# Design review: a minibinder against an AMMECR1 domain-containing protein

The target is an AMMECR1 domain-containing protein from Chrysiogenaceae, possibly a single domain of it.

Target sequence: MEVLQTEYDIPDLRVGLFVTLIKGGQLRGCIGTFLEQPLDQNLQSMACAAAFNDHRFPVLKRDEFDELRIEVTLMSSAFPIKAEDVEVGRHGLIITMGHHKGVLLPQVAVDHRWDRSAFIEHTCIKAGLPAQAYTQSNCCIEAFEAVIVGEEN

Starting binder sequence: VSPFNYVGSFVVVVELPVPDDDDVLVIFIHITLSPSSSPIRRGRFKAKRERKKKGEKVRYRRR

Structure prediction before any mutation:
């Protein structure tokens, strides 16, 4: 056994990310941040949050640890986009109108087999808005891209 | 540096201090990011899971 402070060379990546925990093919926790902080710092914080502070689920127990599968979603900075330029399978979406805000990750649209219109509409609904809110001049659509890193079997 | 332009492998060590327990679950996440023209860029990782006591420092050396 080696006694250690971490000596790994970690590239200087500042990135928002989500940690998704899966147990038995079911969601077990999913917490993330858009704050572009050092990857190791964000990964540590979001993994703890997904394991212990996702109030939809019980605190992770030690006997669950070997059954978990872990997925990390690394996110680009968000940028404004027109509805017609949204690409399912590439873009995640952030829709903002007034104090309403909704976010969907890019894999969500792929997993549901949504087309572009459906993806935008569901993001509006996620924000607490009518499905067609994105047609209003005061509705802001932003996109981001993602790198999805899944645990190998 | 952006993960969308980065190509390489690295290790992140994540510690999960289990509440109401003396154990810390340790995950060594070995991430590989490759170039991709796919709509969603995907990486893979291998994880080693270990346990340590709260307050213990564990040194891991990459080989």

All structures and binding outcomes here are computed predictions, with no affinity measurements behind them.

## Trial 1: R63M

The binder's last residue, Arg63 in strand 5, has no stable contact with the target. Replacing it with methionine leaves predicted affinity about the same. Methionine finds no partner either, which probably explains the indifference, and the starting design remains the parent sequence.

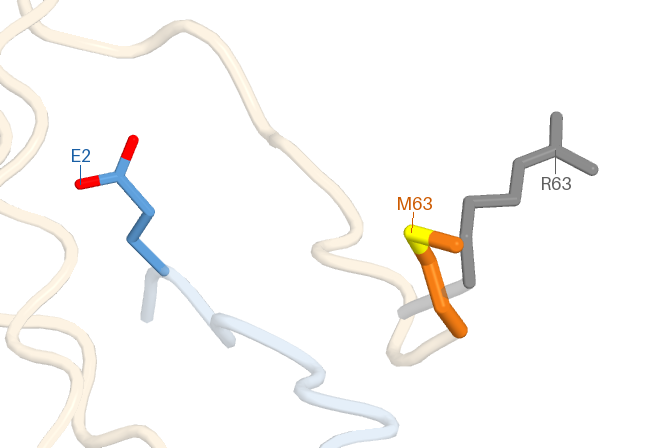
R63M near target Glu2, with the old side chain in gray, the new one in orange and the target in blue. Each close-up shows one of several predicted models, with close polar atoms joined by dashes; the text goes by what most predictions agree on, which may be fewer bonds.

## Trial 2: Y6F

This change removes the hydroxyl from binder Tyr6, a loop residue resting against target Pro11. Predicted binding hardly moves, and tyrosine stays. Phenylalanine meets the same proline, suggesting that the ring supplies this contact without help from the hydroxyl.

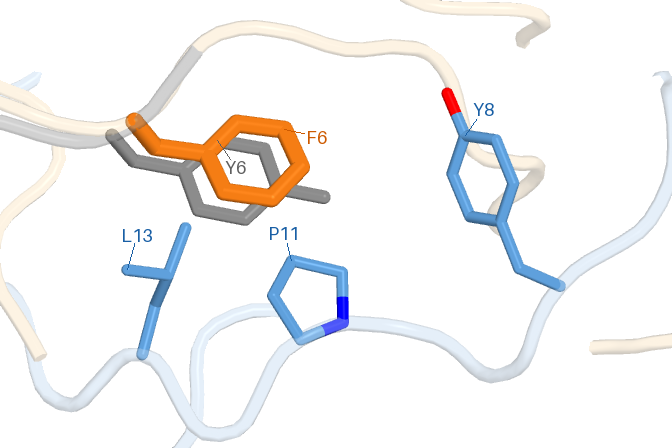
Y6F with target Tyr8, Pro11 and Leu13.

## Trial 3: P19W

Tryptophan replaces binder Pro19, which lies in a loop against target Phe52 and Val59. The change is predicted to weaken binding and is dropped. Trp19 leans on target Arg62 instead, and that arginine loses its salt bridge to binder Asp23. The compact, rigid proline may hold this loop in a way that a bulky indole cannot.

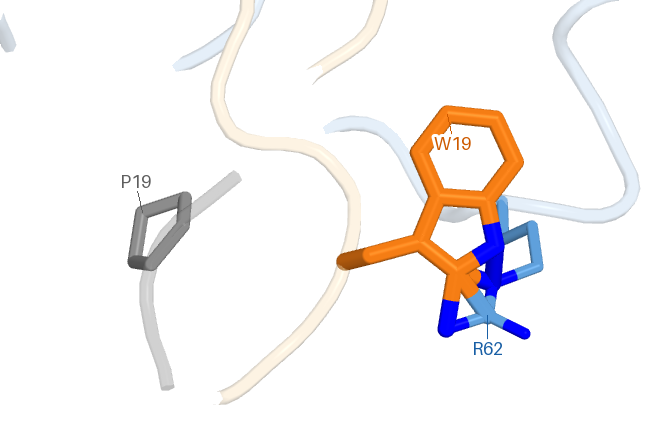
P19W beside target Arg62, with the old binder overlaid on the new pose.

## Trial 4: R41Q

Binder Arg41, in strand 3, touches target Val147 and pairs its backbone with Ile148. With glutamine here, predicted affinity is essentially unchanged, so arginine remains. Gln41 keeps both contacts and adds a backbone hydrogen bond to target Ala146. Salt bridges lost elsewhere, to target Glu7 and Glu152, may offset that gain.

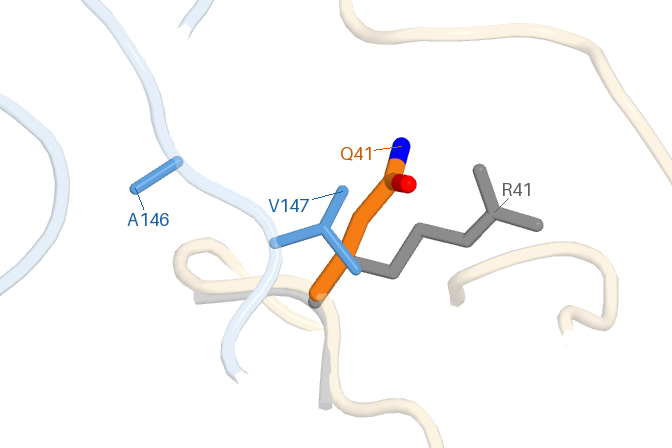
R41Q with target Ala146 and Val147.

## Trial 5: P17R

Arginine replaces binder Pro17, a loop residue that only grazes target Cys48 and Phe52. Predicted affinity decreases, and the proline is retained. Arg17 merely brushes Phe52, while target Phe65 loses binder Ile27 and Arg49 as partners and gains Val18. Proline probably matters here by shaping the backbone.

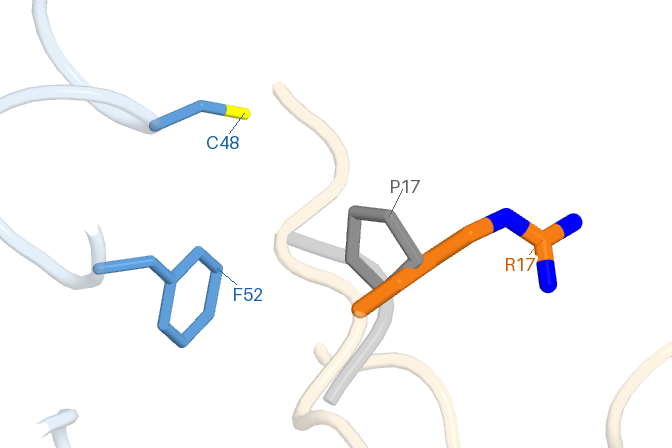
P17R with target Cys48 and Phe52.

## Trial 6: G43Y

Binder Gly43, in strand 3, forms backbone hydrogen bonds with target Ile148 and Gly150. Tyrosine at this position is predicted to strengthen binding, and G43Y enters the parent sequence. Tyr43 preserves those bonds and lays its ring against target Val147. The likely benefit is that a position already aligned by strand pairing now also covers hydrophobic surface. Tyrosine also favors strand geometry more than glycine does.

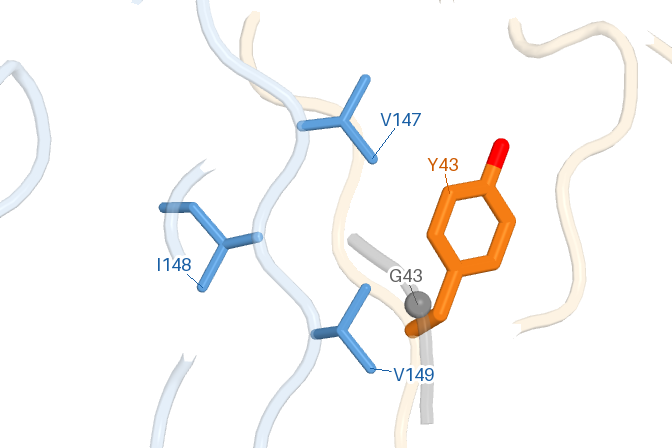
G43Y with target Val147, Ile148 and Val149.

## Trial 7: L25M

In strand 2, binder Leu25 contacts target Arg62 and Phe65. Methionine makes no appreciable difference to predicted binding and is not adopted. It retains only Phe65, suggesting that nonpolar contact with this ring is sufficient here.

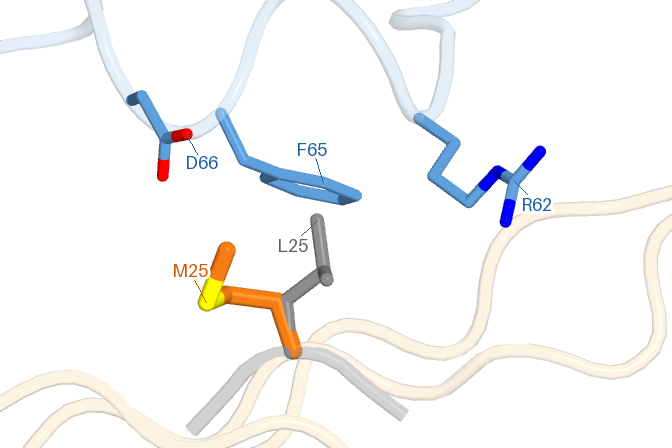
L25M with target Arg62, Phe65 and Asp66.

## Trial 8: V1F, V18I, R42Y and F45W

In the binder's loops, Val1 contacts target Leu13 and the Arg14 backbone, while Val18 skims Phe52, Leu60 and Arg62. In strand 3, Arg42 touches target Ile148, and Phe45 lies along Val149 to Glu151, pairing its backbone with Gly150 and Glu152. Together the four changes are predicted to weaken binding, and none is kept.

Phe1 reaches target Val15 and Ser77, Ile18 settles on Phe52, Tyr42 keeps Ile148, and Trp45 adds Ile70. Binder Phe4, however, gives up target Met75 and Ser76 to binder Pro3. That rearrangement may be costly, but no single change can be blamed.

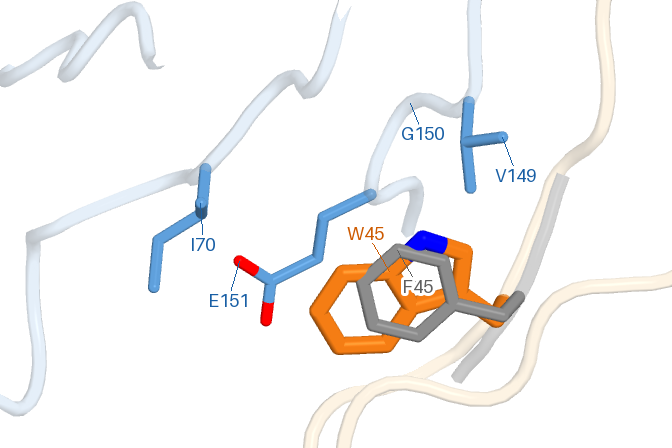
F45W with target Ile70, Val149, Gly150 and Glu151.

## Trial 9: L33F

Binder Leu33, in strand 2, is just within reach of target Leu13, Leu74 and Val147. Enlarging it to phenylalanine leaves predicted affinity level, and the parent sequence stands. The ring engages target Leu74, Val147 and Val149, but binder Ile40 loses target Pro106, possibly cancelling the benefit.

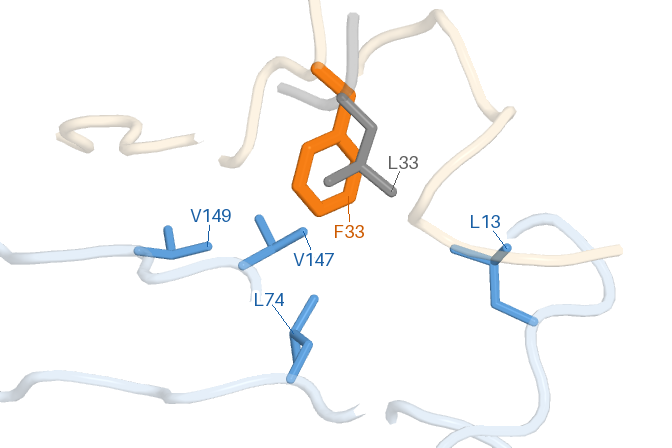
L33F with target Leu13, Leu74, Val147 and Val149.

## Trial 10: I31V

Valine shortens binder Ile31, which projects from strand 2 onto target Val149. The change is predicted to be neutral and is not carried forward. Val31 still reaches Val149, so the extra carbon appears dispensable.

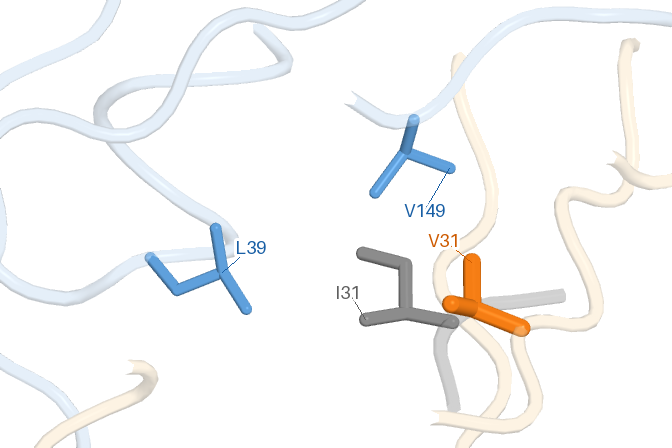
I31V with target Leu39 and Val149.

## Trial 11: Y6L

In the current parent sequence, binder Tyr6 touches both Pro11 and Leu13 of the target. Leucine gives much the same predicted affinity, and tyrosine again stays. Leu6 holds only Pro11, which suggests that neither an aromatic ring nor the Leu13 contact is essential.

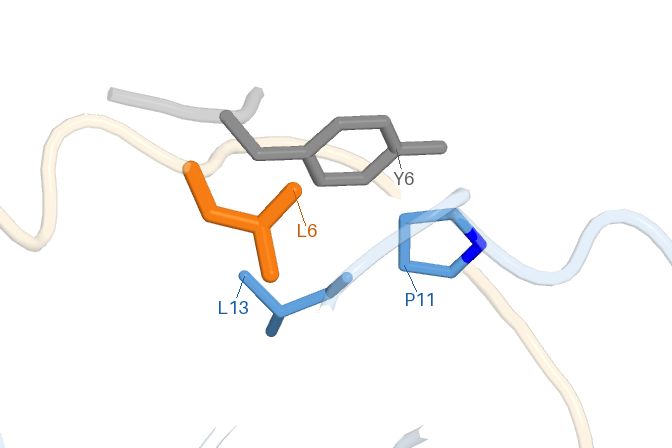
Y6L with target Pro11 and Leu13.

## Trial 12: D23L

Leucine replaces binder Asp23, a loop residue that forms a salt bridge with target Arg62. Predicted affinity increases, and D23L joins the parent sequence. Leu23 rests against the same arginine, while in strand 5 binder Tyr60 regains target Tyr8 and the binder's own Arg62 meets target Glu7. A surface salt bridge often yields little because both charges are already well hydrated, so nonpolar contact may serve better, although the distant gains could also contribute.

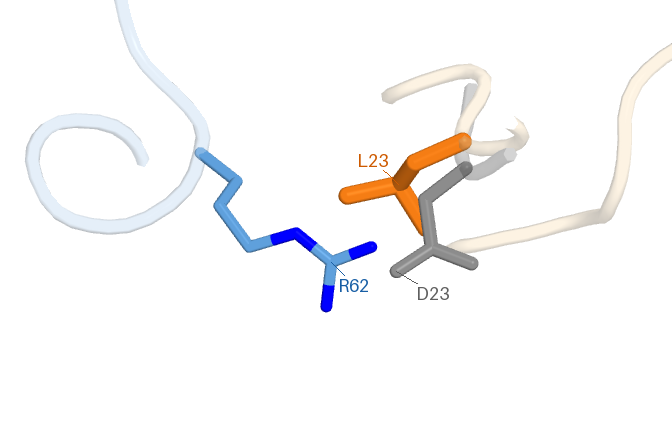
D23L beside target Arg62.

## Trial 13: F4L, L25P, R44K and E50N

Binder Phe4, in the first loop, covers target Leu74 to Ser76 and Glu145 to Val147. On the binder's strands, Leu25 touches target Phe65, Arg44 touches Gly150 and Glu152, and Glu50 only grazes Phe65. The combination is predicted to strengthen binding, and all four changes pass into the parent sequence.

Binder Leu4 keeps its patch apart from Leu74 and Met75, Pro25 keeps Phe65, and Lys44 keeps Glu152. Asn50 now contacts target Met1 and hydrogen-bonds to the Glu2 backbone, while binder Val13 gains target Leu4. Removing a negative charge may help engage the target's acidic N-terminal segment, but the trial isolates none of the changes.

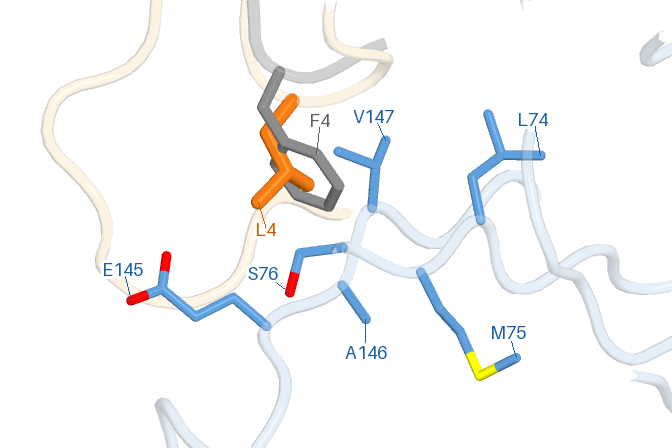
F4L with target Leu74 to Ser76 and Glu145 to Val147.

## Trial 14: V1S

Binder Val1 now has no persistent contact with the target. Predicted binding is about the same with serine, which is not retained. Ser1 is equally unengaged, so the chain's tip probably contributes little in this pose.

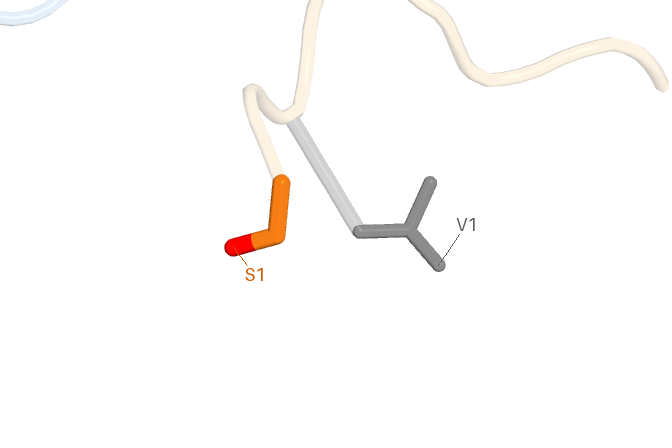
V1S, with the old binder overlaid on the new pose and no target residue near enough to draw.

## Trial 15: V18K, I40F, K46Y and R63K

Among the binder's loops, Val18 contacts target Phe52 and Leu60 to Arg62, Ile40 sits against Gly89, Pro106 and Ile148, and Lys46 brushes Glu152. Binder Arg63 now pairs its backbone with target Ile10 and Asp12. With all four changed, predicted affinity decreases sharply, and the set is discarded.

Lys18 keeps Phe52 and bonds to the Leu60 backbone but loses the other packing. Phe40 adds target Gln107, Tyr46 has no lasting partner, and Lys63 keeps its pairing and adds target Asp9. A charge at position 18 may unsettle its loop, since binder Pro17 and Pro19 also lose contacts, though the other changes could share responsibility.

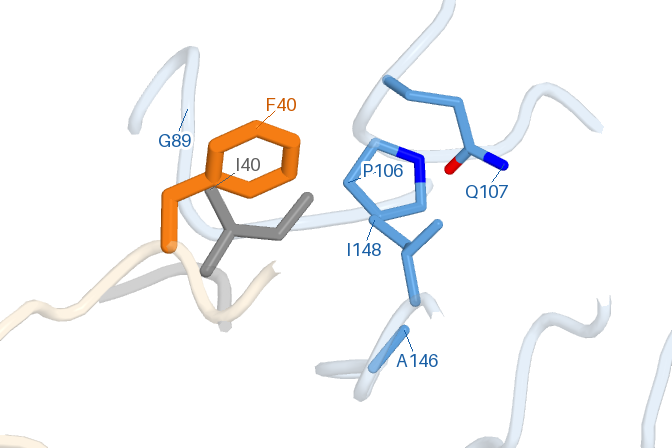
I40F with target Gly89, Pro106, Gln107, Ala146 and Ile148.

## Trial 16: Y6I

Isoleucine replaces binder Tyr6, which still spans target Pro11 and Leu13. This is predicted to weaken binding, so the parent sequence stands. Ile6 holds only Leu13, and binder Val11 and Val13 lose target Tyr8. The tolerated phenylalanine and leucine both keep Pro11, pointing to that contact as the important one, although those trials use earlier parent sequences.

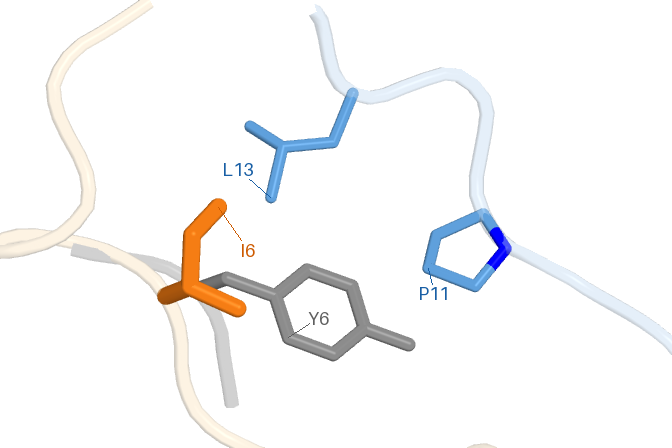
Y6I with target Pro11 and Leu13.

## Trial 17: E15Q

Binder Glu15, in strand 1, hydrogen-bonds through its backbone to target Gln44. Predicted affinity holds steady with glutamine, and the change is left out. The bond persists, as expected for one that does not involve the binder's side chain.

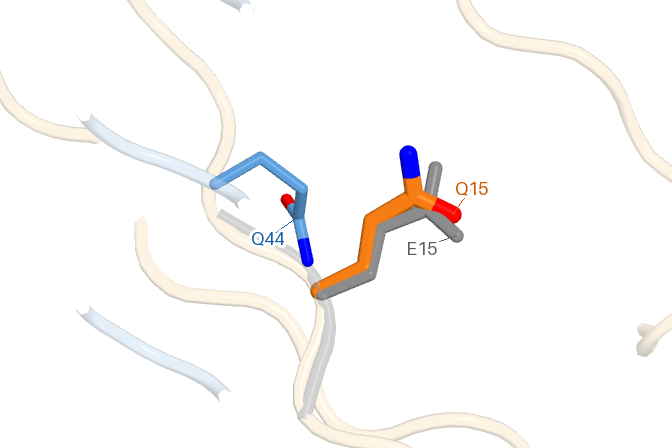
E15Q beside target Gln44.

## Trial 18: V14T, R41Y, R51I and E56M

On the binder's strands, Val14 touches target Leu43, Arg41 touches Val147 and pairs with Ile148, and Arg51 lies near the like charge of target Arg62. Binder Glu56, in a loop, skims target Leu4. These changes are predicted to weaken binding greatly and are rejected.

Ile51 removes the repulsion and reaches target Phe65, and Met56 closes onto target Leu4. However, Thr14 shifts from Leu43 to Gln44, and Tyr41 keeps its backbone bond but loses Val147. Lost hydrophobic packing is a plausible cause, though it cannot be assigned to one change.

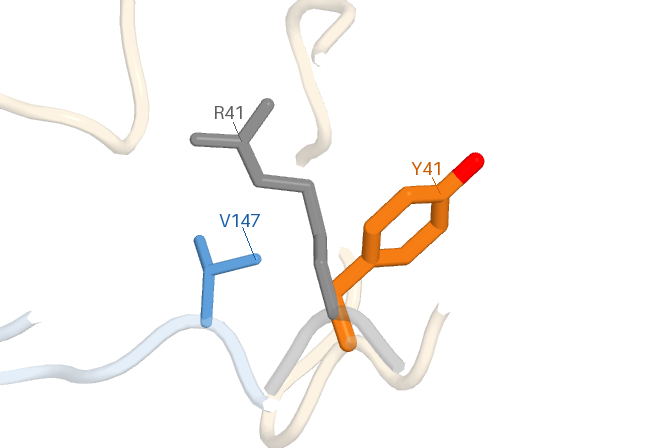
R41Y beside target Val147.

## Trial 19: F10L, D21W, V26M and Y43L

Binder Phe10, in strand 1, contacts target Ile10, Pro11 and Leu39, and loop residue Asp21 forms a salt bridge with target Arg62. Binder Val26 grazes target Phe65, while Tyr43 covers Val147. Changing all four produces a large decrease in predicted affinity, and none is adopted.

Leu10 loses target Ile10, Trp21 trades the salt bridge for contact with Phe65 while still touching Arg62, and Met26 remains peripheral. Leu43 keeps Val147 and the strand pairing and adds Val149. Binder Val13 also loses target Leu4 and Tyr8. A looser hold on the target's N-terminal segment or the missing salt bridge could be responsible, but the effects cannot be separated.

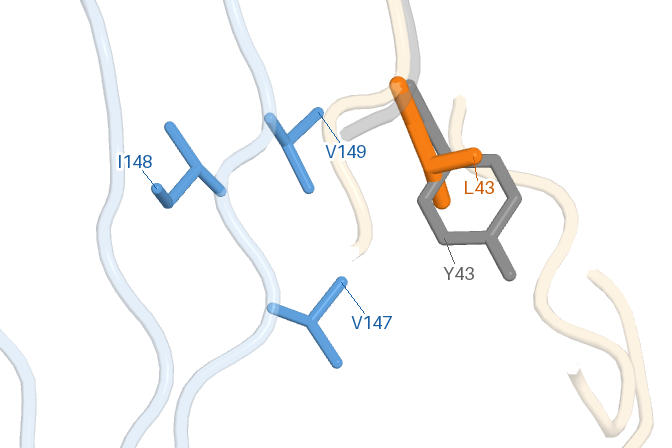
Y43L with target Val147, Ile148 and Val149.

## The design with F4L, D23L, L25P, G43Y, R44K and E50N

The best design is the parent sequence established in trial 13. Its predicted affinity is far higher than that of the starting binder, and its interface is modelled with confidence.

Final sequence: VSPLNYVGSFVVVVELPVPDDDLVPVIFIHITLSPSSSPIRRYKFKAKRNRKKKGEKVRYRRR

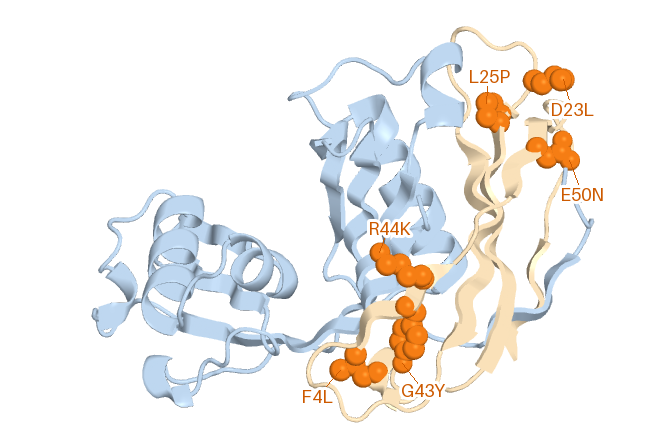
The final complex, with the target in pale blue, the binder in pale orange and side chains that differ from the start as orange spheres.

## What this target wants

The predictions favor backbone pairing along two target strands: binder positions 41, 43 and 45 with target Ile148 to Glu152, and positions 59, 61 and 63 with target Thr6 to Asp12. Position 43 does better with tyrosine covering target Val147 than with glycine.

Nonpolar side chains carry much of the remaining modelled interface. Binder position 6 appears to need one that reaches target Pro11, as tyrosine, phenylalanine and leucine do and isoleucine does not. Positions 25 and 31 accept more than one nonpolar residue against target Phe65 and Val149. Near target Phe52, Val59 and Arg62, the predictions favor prolines at binder positions 17 and 19, and leucine over aspartate at 23.

Binder Phe10, Val14, Val18, Asp21 and Ile40 are sensible to preserve, though the evidence comes only from grouped changes. Above all, the predictions argue against replacing those two loop prolines with large residues, and against adding bulk or contacts at the expense of packing elsewhere.